# Fitting an antibody Fv to a helical site on an OsmC family peroxiredoxin

A surface that mixes arginine and lysine with exposed hydrophobic side chains asks a binder both to pair charges and to fit nonpolar groups closely between them. This largely helical site on an OsmC family peroxiredoxin from a Gammaproteobacteria bacterium posed that problem.

Target sequence: MPGFTMQIHLIEETKIQMSDFEEDELEISLETEAHYFGAMPMFVASLGRCTFAVLESYSMRLDLPVHDISMELSWEYGSKPTRISDIEMDICWPELPDKRVKAVERAAHLCTIHNTINQCVDIVTKVNAK

Starting Fv: VH: EVQLVQSGAEVKKPGASVKVSCKASGYSFSEDTIYWVRQAPGQGLEWIGEINIVLELTNFNEKFKSRATLTVDTSTSTAYLELSSLRSEDTAVYYCARLGQETYWGQGTLVTVSS VL: DIQMTQSPSSLSASVGDRVTITCKASQNVYKNLAWFQQKPGKAPKGLIYSATNLQSGVPSRFSGSGSGTDFTLTISSLQPEDFATYYCQQDFSATITFGQGTKVEIK

Folding the sequences together gives this model.
Amino acid sequence: MPGFTMQIHLIEETKIQMSDFEEDELEISLETEAHYFGAMPMFVASLGRCTFAVLESYSMRLDLPVHDISMELSWEYGSKPTRISDIEMDICWPELPDKRVKAVERAAHLCTIHNTINQCVDIVTKVNAK
Amino acid sequence: EVQLVQSGAEVKKPGASVKVSCKASGYSFSEDTIYWVRQAPGQGLEWIGEINIVLELTNFNEKFKSRATLTVDTSTSTAYLELSSLRSEDTAVYYCARLGQETYWGQGTLVTVSS
Amino acid sequence: DIQMTQSPSSLSASVGDRVTITCKASQNVYKNLAWFQQKPGKAPKGLIYSATNLQSGVPSRFSGSGSGTDFTLTISSLQPEDFATYYCQQDFSATITFGQGTKVEIK
């Protein structure tokens, strides 16, 4: 019997849903053929996956299940230059006790991708023409 | 029933360090986050930082990051704030707290820094 | 850092008055806003969490409203024990910030 896959679903041009984070295999799907899973959905999905690692660490310490964790991530573009200006991440964790919600939200800021986005990164580009 | 009981008042000289304790009772300390907030005389509230006890991770107000240390001893249900290189402007009442849906504050610890 | 600005800085009112305190965030904090009461010489006490939810044990004359950048704490009928300083606090950003406080005095 085939196993489940980690799901990344492009709902709208600037919105994805992620679920089944524990699965070894990945599936990308589109709500409509008019959409394209390009660089921006891929970039935002990396933030979602990085955030899940924080939640997983939290769950291991508290013996909480993580199989029902899902996330909805949406973004907006800024201008001059064109860039992602805002990302909104909505996490659904049904098994998380209400009293821990604020602590988890604040811990989510600790993921490496989140920290990387908040700071400058040096990028060196080389092109080799053979 | 939930209580946060802090250590007593301290008088320090500039350049010294202070360590304030916060002993929790009446709830599961090891599953919580402890916040540290201070209030200078006649002034408002200022967040210093917090320690997520579950993840053993700290988050600091940048103003204090180089001088503040947050630790916990889960065997005694006690959180600690240590502030080094004290200055006169560090004179304040220091509070530990649980924040969010369930809110509890310690009684406060006056730290006075004077020559 | 997200600045939280309260209005007014102080006010005087009579027992039974409706009192309104506002808090304005420099950026969208959604509903990540709390209200605290502090009496002289005492630790703060939680009143409202998540902008609108009343903390357990807080009298129903207290209510919170708003989202985004504009928030309001309302005391529907001021009582003698409500003489205190009130603070708003956002925890949306990594750095928690408080408003400067509003002192409520009873005439």

All structures were computational predictions, and all outcomes were computed from their interfaces rather than measured. Numbering is sequential along each chain, and residues without a heavy-chain or light-chain label belong to the target.

Initially, heavy-chain E31 and E50 formed salt bridges with R100 and R106, respectively, and light-chain D91 paired with K102. Each step was compared with the reference, the best design up to that point.

## 1. Heavy-chain V54P; light-chain D91G, S93T

These mutations were predicted to weaken binding greatly. Heavy-chain V54 had rested against Y58, R61 and L62, while the backbones of light-chain D91 and S93 hydrogen-bonded to R106. No reliable pose emerged, but altered loop geometry and loss of the K102 salt bridge were plausible causes.

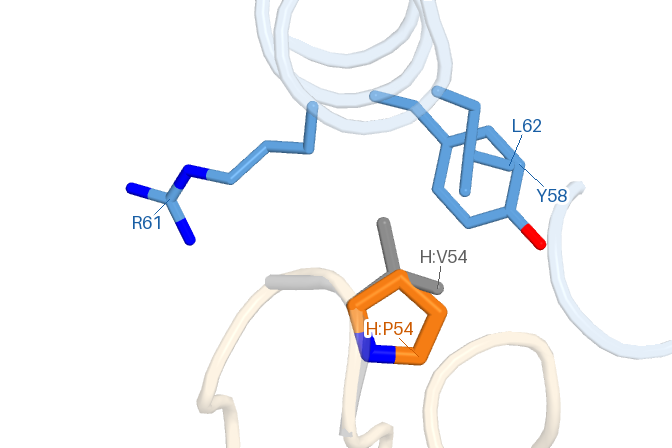
Heavy-chain V54P overlaid on the reference pose near Y58, R61 and L62, with the old side chain gray, the new one orange and target residues blue. Only one of the repeated predictions is pictured each time, with dashes for its possible hydrogen bonds; the text goes by what most predictions agree on, which may be fewer bonds.

## 2. Heavy-chain E50Q, L55W; light-chain N32K

The variant ranked far lower and could not be placed confidently. It neutralized the acidic partner of R106, enlarged a leucine lying against S57 and Y58, and put a positive charge where asparagine had hydrogen-bonded to K102. Any of these could have contributed.

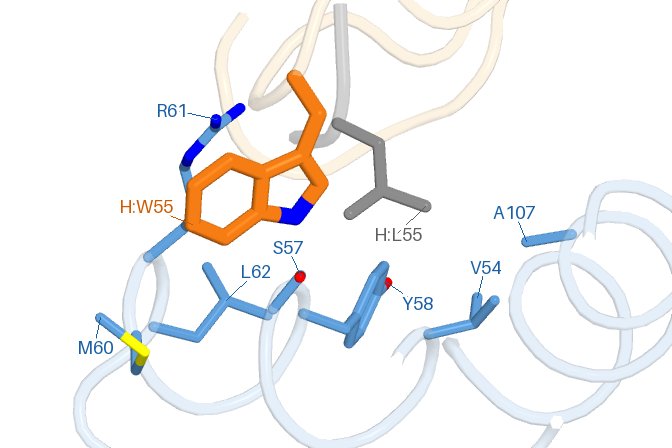
Heavy-chain L55W overlaid on the reference pose near S57, Y58 and R61.

## 3. Heavy-chain T33F, L55E, Q101T

This combination was computed to be unfavorable, and its pose was uncertain. Heavy-chain T33 and Q101 had only grazed the target. Glutamate may have replaced leucine poorly against Y58, or phenylalanine may have crowded A103.

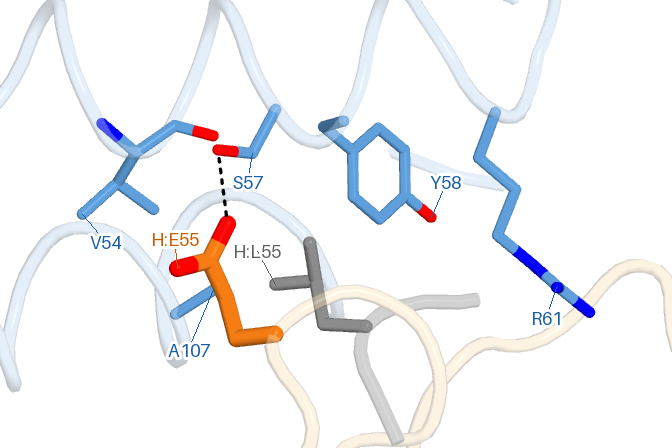
Heavy-chain L55E beside S57, Y58 and R61.

## 4. Heavy-chain L55F; light-chain Y30H, S93G

Predicted affinity decreased sharply, with no dependable pose. Light-chain Y30 had scarcely reached E88, so likelier causes were a mismatched shape against Y58 or glycine loosening the backbone that held R106.

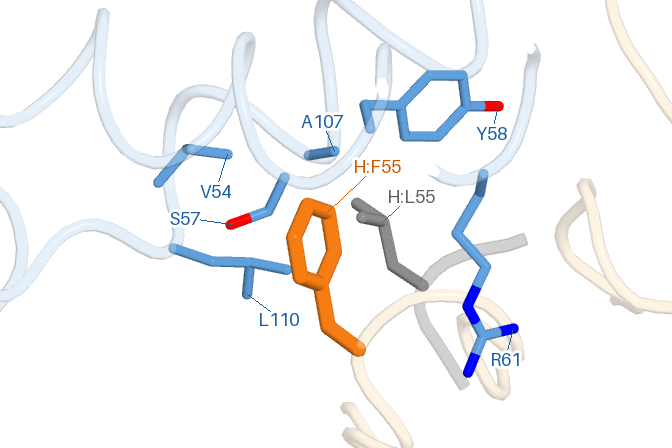
Heavy-chain L55F beside S57, Y58 and L110.

## 5. Heavy-chain T33I, T58A; light-chain F92L

The variant ranked higher and became the reference. Heavy-chain I33 packed against A103 and R106, where threonine had only brushed A103, and light-chain L92 gained a backbone hydrogen bond to H109. Heavy-chain A58 made marginal contact with L110. Together, these gains apparently outweighed the lost contact between heavy-chain Y35 and R106.

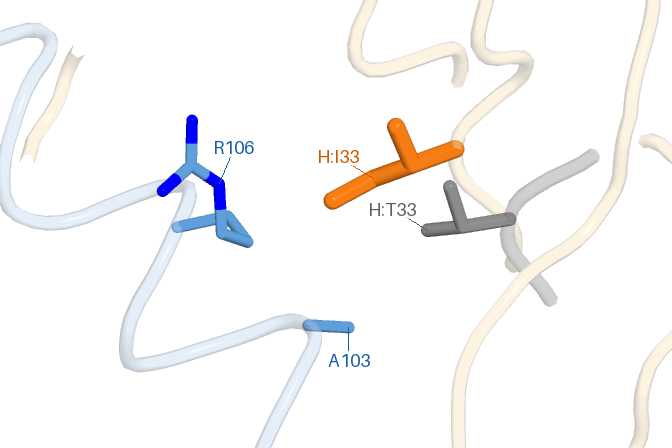
Heavy-chain T33I beside A103 and R106.

## 6. Heavy-chain E31Q; light-chain Y30F, A94L

Predicted affinity was essentially unchanged, and the reference was kept. The R100 salt bridge gave way to a hydrogen bond, and light-chain F30 retained packing against E88 without tyrosine's hydrogen bond. A new backbone hydrogen bond from light-chain L94 to H109, and packing of heavy-chain N59 against L110, may have compensated.

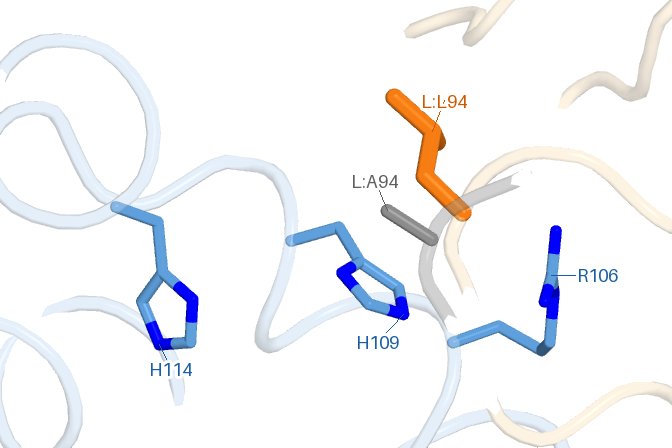
Light-chain A94L beside R106, H109 and H114.

## 7. Heavy-chain I33F, L55Q, A58W

These mutations were expected to hurt severely, and the model found no convincing arrangement. Aromatic rings may have been too bulky near A103 and L110, while glutamine removed the leucine surface that had met Y58.

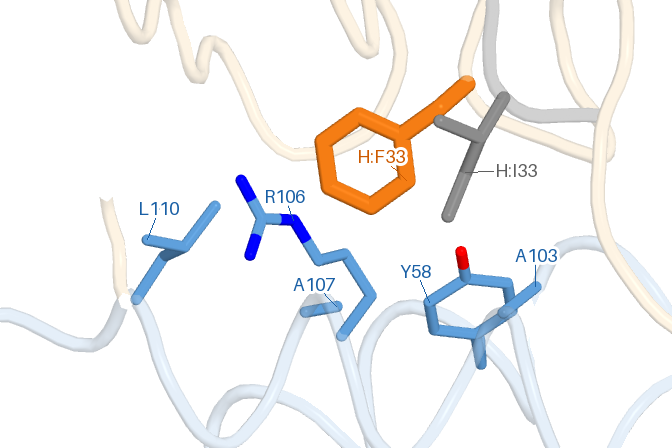
Heavy-chain I33F beside A103, R106 and A107.

## 8. Heavy-chain E50Q, L57Q; light-chain Y30A

The set was computed to be strongly unfavorable. It removed the charge paired with R106, the leucine against L110 and the tyrosine bonded to E88. Without a trustworthy pose or single mutants, their effects could not be separated.

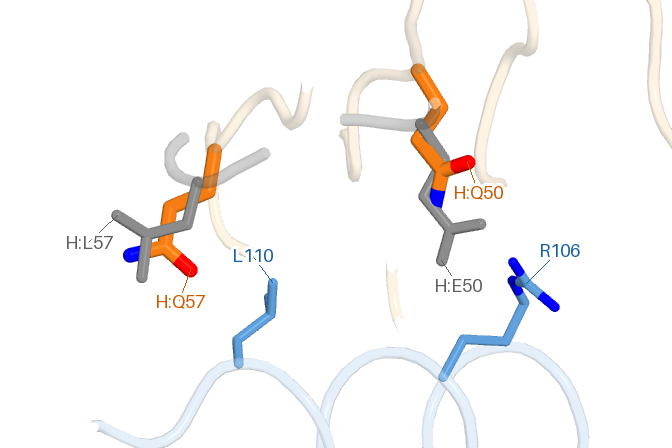
Heavy-chain E50Q and L57Q beside target R106 and L110.

## 9. Light-chain Q27L, N32Y, S93F

These mutations were predicted to strengthen binding and were carried forward. Light-chain Y32 exchanged asparagine's hydrogen bond to K102 for one to E105 and lay against E105 and K126. Light-chain F93 kept its backbone bond to R106 and, with light-chain L92, now covered V124. Light-chain L27 only skimmed D122, so the aromatic contacts along the target's strand seemed the likelier source of the gain.

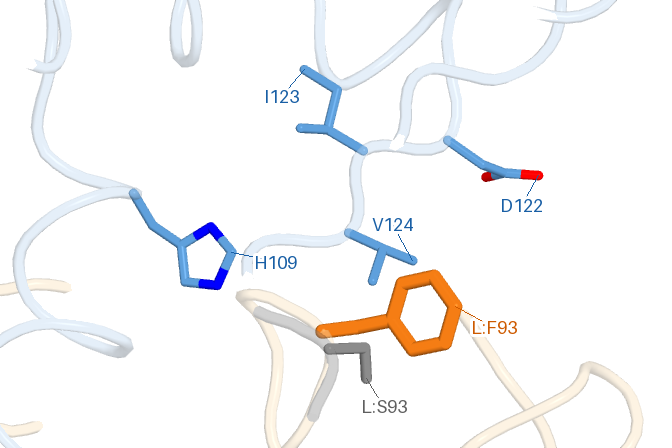
Light-chain S93F beside H109, I123 and V124.

## 10. Heavy-chain N52I, T103S; light-chain L92F

The variant ranked lower. Heavy-chain I52 gained packing against R106 and A107, and heavy-chain S103 made no stable contact. However, light-chain F92 lost the backbone bond to H109, and neighboring light-chain residues lost contacts with E88, K126 and V124, suggesting that the larger ring disturbed them.

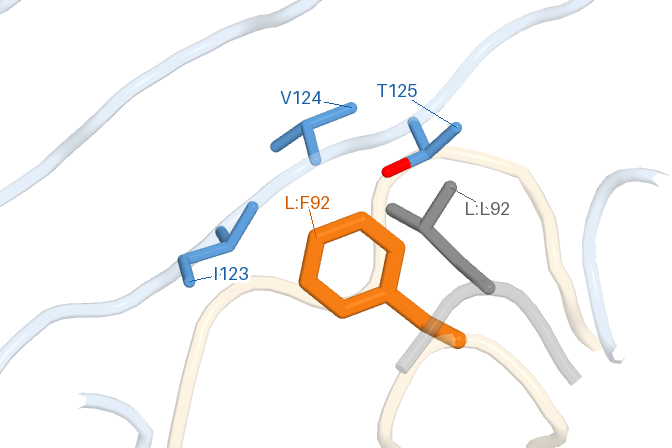
Light-chain L92F beside I123, V124 and T125.

## 11. Heavy-chain N52R, N59Y; light-chain A94I

Predicted affinity decreased steeply, and the pose was unresolved. Arginine may have been repelled near R106, while the other larger side chains may have disrupted existing packing against L110 and H109.

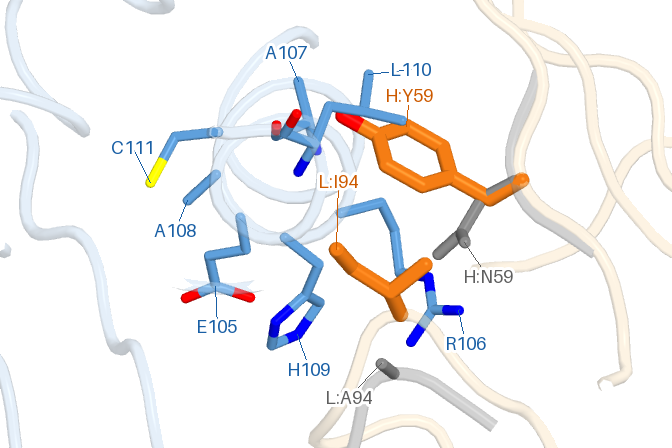
Light-chain A94I and heavy-chain N59Y overlaid on the reference pose near R106, H109 and L110.

## 12. Light-chain Y32D, L92F, A94H

This combination was expected to hurt. Light-chain D32 formed salt bridges with K102 and K126, but gave up tyrosine's packing and sat near the like-charged E105. Light-chain H94 preserved alanine's contacts. As in step 10, light-chain F92 lacked the H109 bond and light-chain Y30 lost its bond to E88.

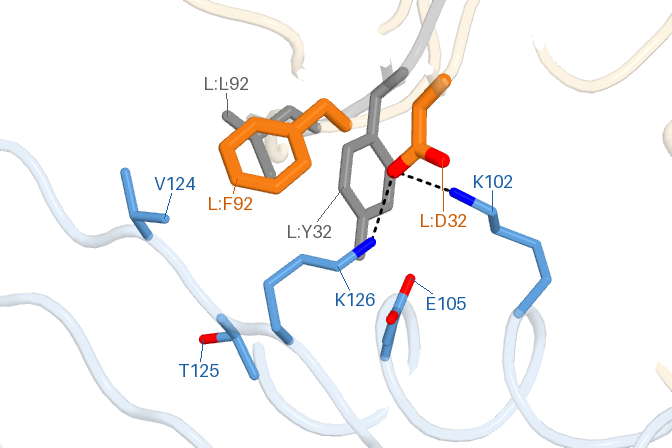
Light-chain Y32D and L92F beside target K102, E105, V124 and K126.

## 13. Heavy-chain N52L, L57A

The pair was computed to be favorable and entered the reference. Heavy-chain L52 nestled against R106, A107 and L110, where asparagine had made only glancing contacts, and heavy-chain A57 still reached L110. Heavy-chain I33 added packing against K102, and heavy-chain N59 hydrogen-bonded to the R106 backbone. Alanine may have made room for the new leucine, although neither was tested alone.

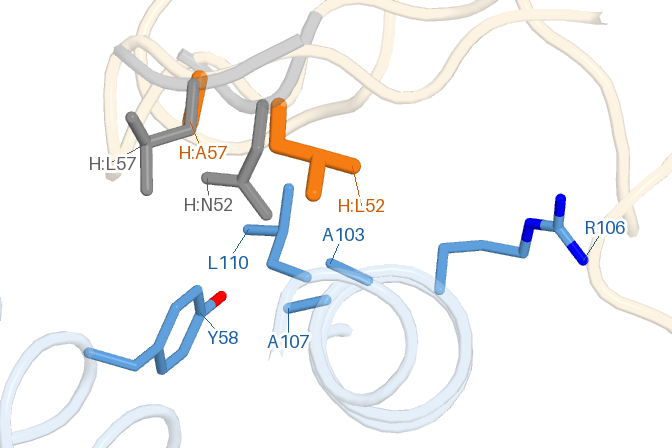
Heavy-chain N52L and L57A beside target R106, A107 and L110.

## 14. Heavy-chain L55V, A58S; light-chain L27A

These mutations were predicted to weaken binding. The shorter valine kept contact with Y58 but no longer reached S57, a possible cause. Heavy-chain S58 remained peripheral and light-chain A27 lost a faint contact with D122, while light-chain Y30 gained packing against K126.

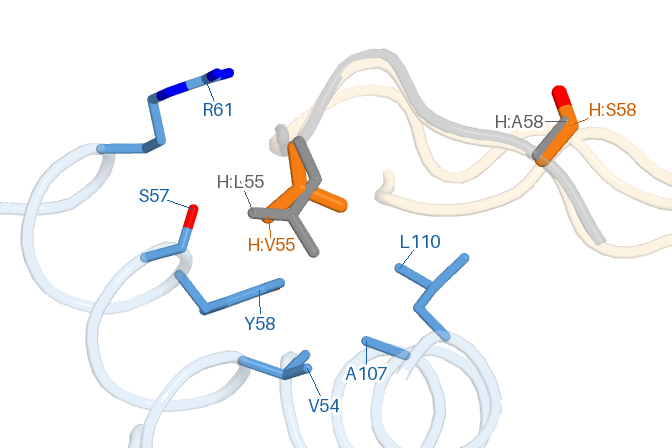
Heavy-chain L55V and A58S beside target S57, Y58 and L110.

## 15. Heavy-chain E56S; light-chain A94K

The variant ranked about level with the reference and was not adopted. Light-chain K94 kept alanine's contacts with R106 and H109 and added a hydrogen bond to N115, without evident net benefit. Heavy-chain position 56 only brushed R61 in either form.

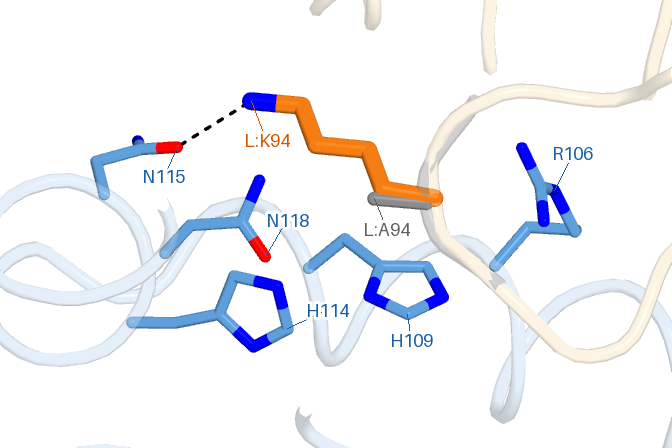
Light-chain A94K beside R106, H109 and N115.

## 16. Heavy-chain E50K; light-chain Y30W

The pair ranked far lower and yielded no credible pose. Lysine probably turned attraction to R106 into repulsion, while tryptophan removed the hydroxyl suited to bonding with E88.

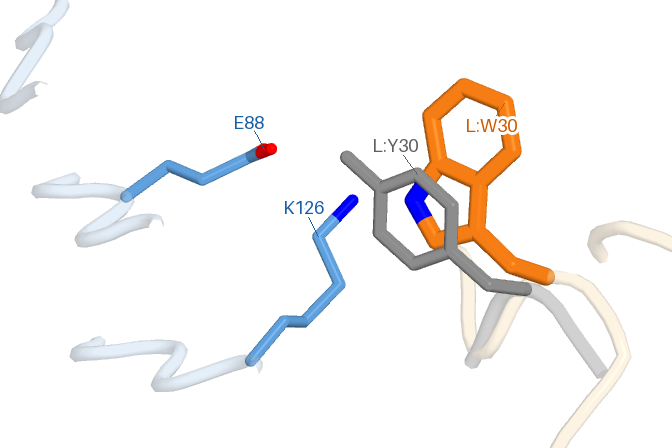
Light-chain Y30W overlaid on the reference pose near E88 and K126.

## 17. Heavy-chain E50S; light-chain A94V

Predicted affinity decreased greatly, and placement was again uncertain. Serine could not replace the salt bridge to R106. Valine, branched near the backbone like the isoleucine in step 11, may also have fitted poorly against H109.

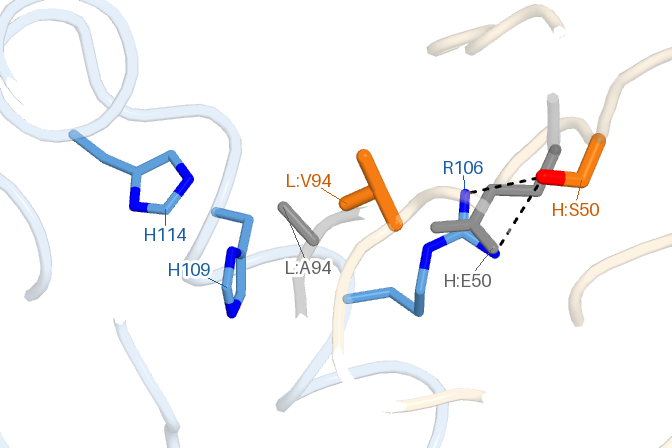
Light-chain A94V and heavy-chain E50S beside target R106, H109 and H114.

## The final design and what the predictions favored

The step 13 design was best overall and ranked far higher than the start, with a confidently predicted interface. It carried heavy-chain T33I, N52L, L57A and T58A, and light-chain Q27L, N32Y, F92L and S93F.

Final Fv: VH: EVQLVQSGAEVKKPGASVKVSCKASGYSFSEDIIYWVRQAPGQGLEWIGEILIVLEAANFNEKFKSRATLTVDTSTSTAYLELSSLRSEDTAVYYCARLGQETYWGQGTLVTVSS VL: DIQMTQSPSSLSASVGDRVTITCKASLNVYKYLAWFQQKPGKAPKGLIYSATNLQSGVPSRFSGSGSGTDFTLTISSLQPEDFATYYCQQDLFATITFGQGTKVEIK

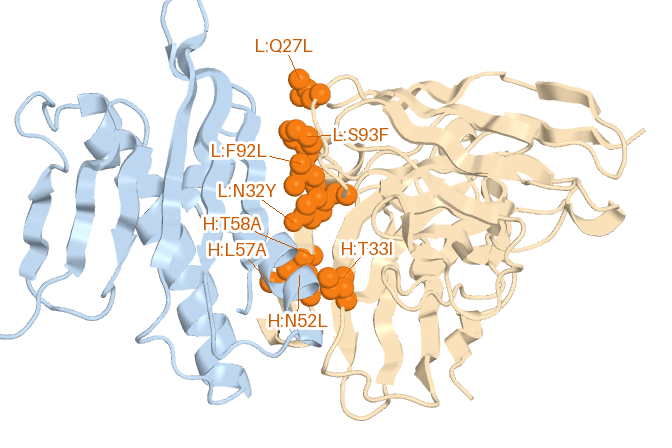
The final complex, with the target pale blue, the binder pale orange and side chains that differ from the start as orange spheres.

The predictions favored enclosing R106 with an acid at heavy-chain 50, aliphatic side chains at heavy-chain 33 and 52 and light-chain 96, and backbone hydrogen bonds from light-chain 91, 93 and 94. Acids at heavy-chain 31 and light-chain 91 paired with nearby basic residues. On one flank, nonpolar heavy-chain V54, L55 and A57 covered the surface around Y58 and L110. On the other, light-chain Y30 and Y32 hydrogen-bonded to glutamates, while light-chain L92 and F93 covered V124.

The predictions disfavored every variant that replaced heavy-chain E50 or L55, introduced phenylalanine at heavy-chain 33 or light-chain 92, or put valine or isoleucine at light-chain 94. Because mutations always came in groups, these preferences remained inferences. Overall, the predictions favored keeping the central salt bridge and adding closely fitted hydrophobic contact around it.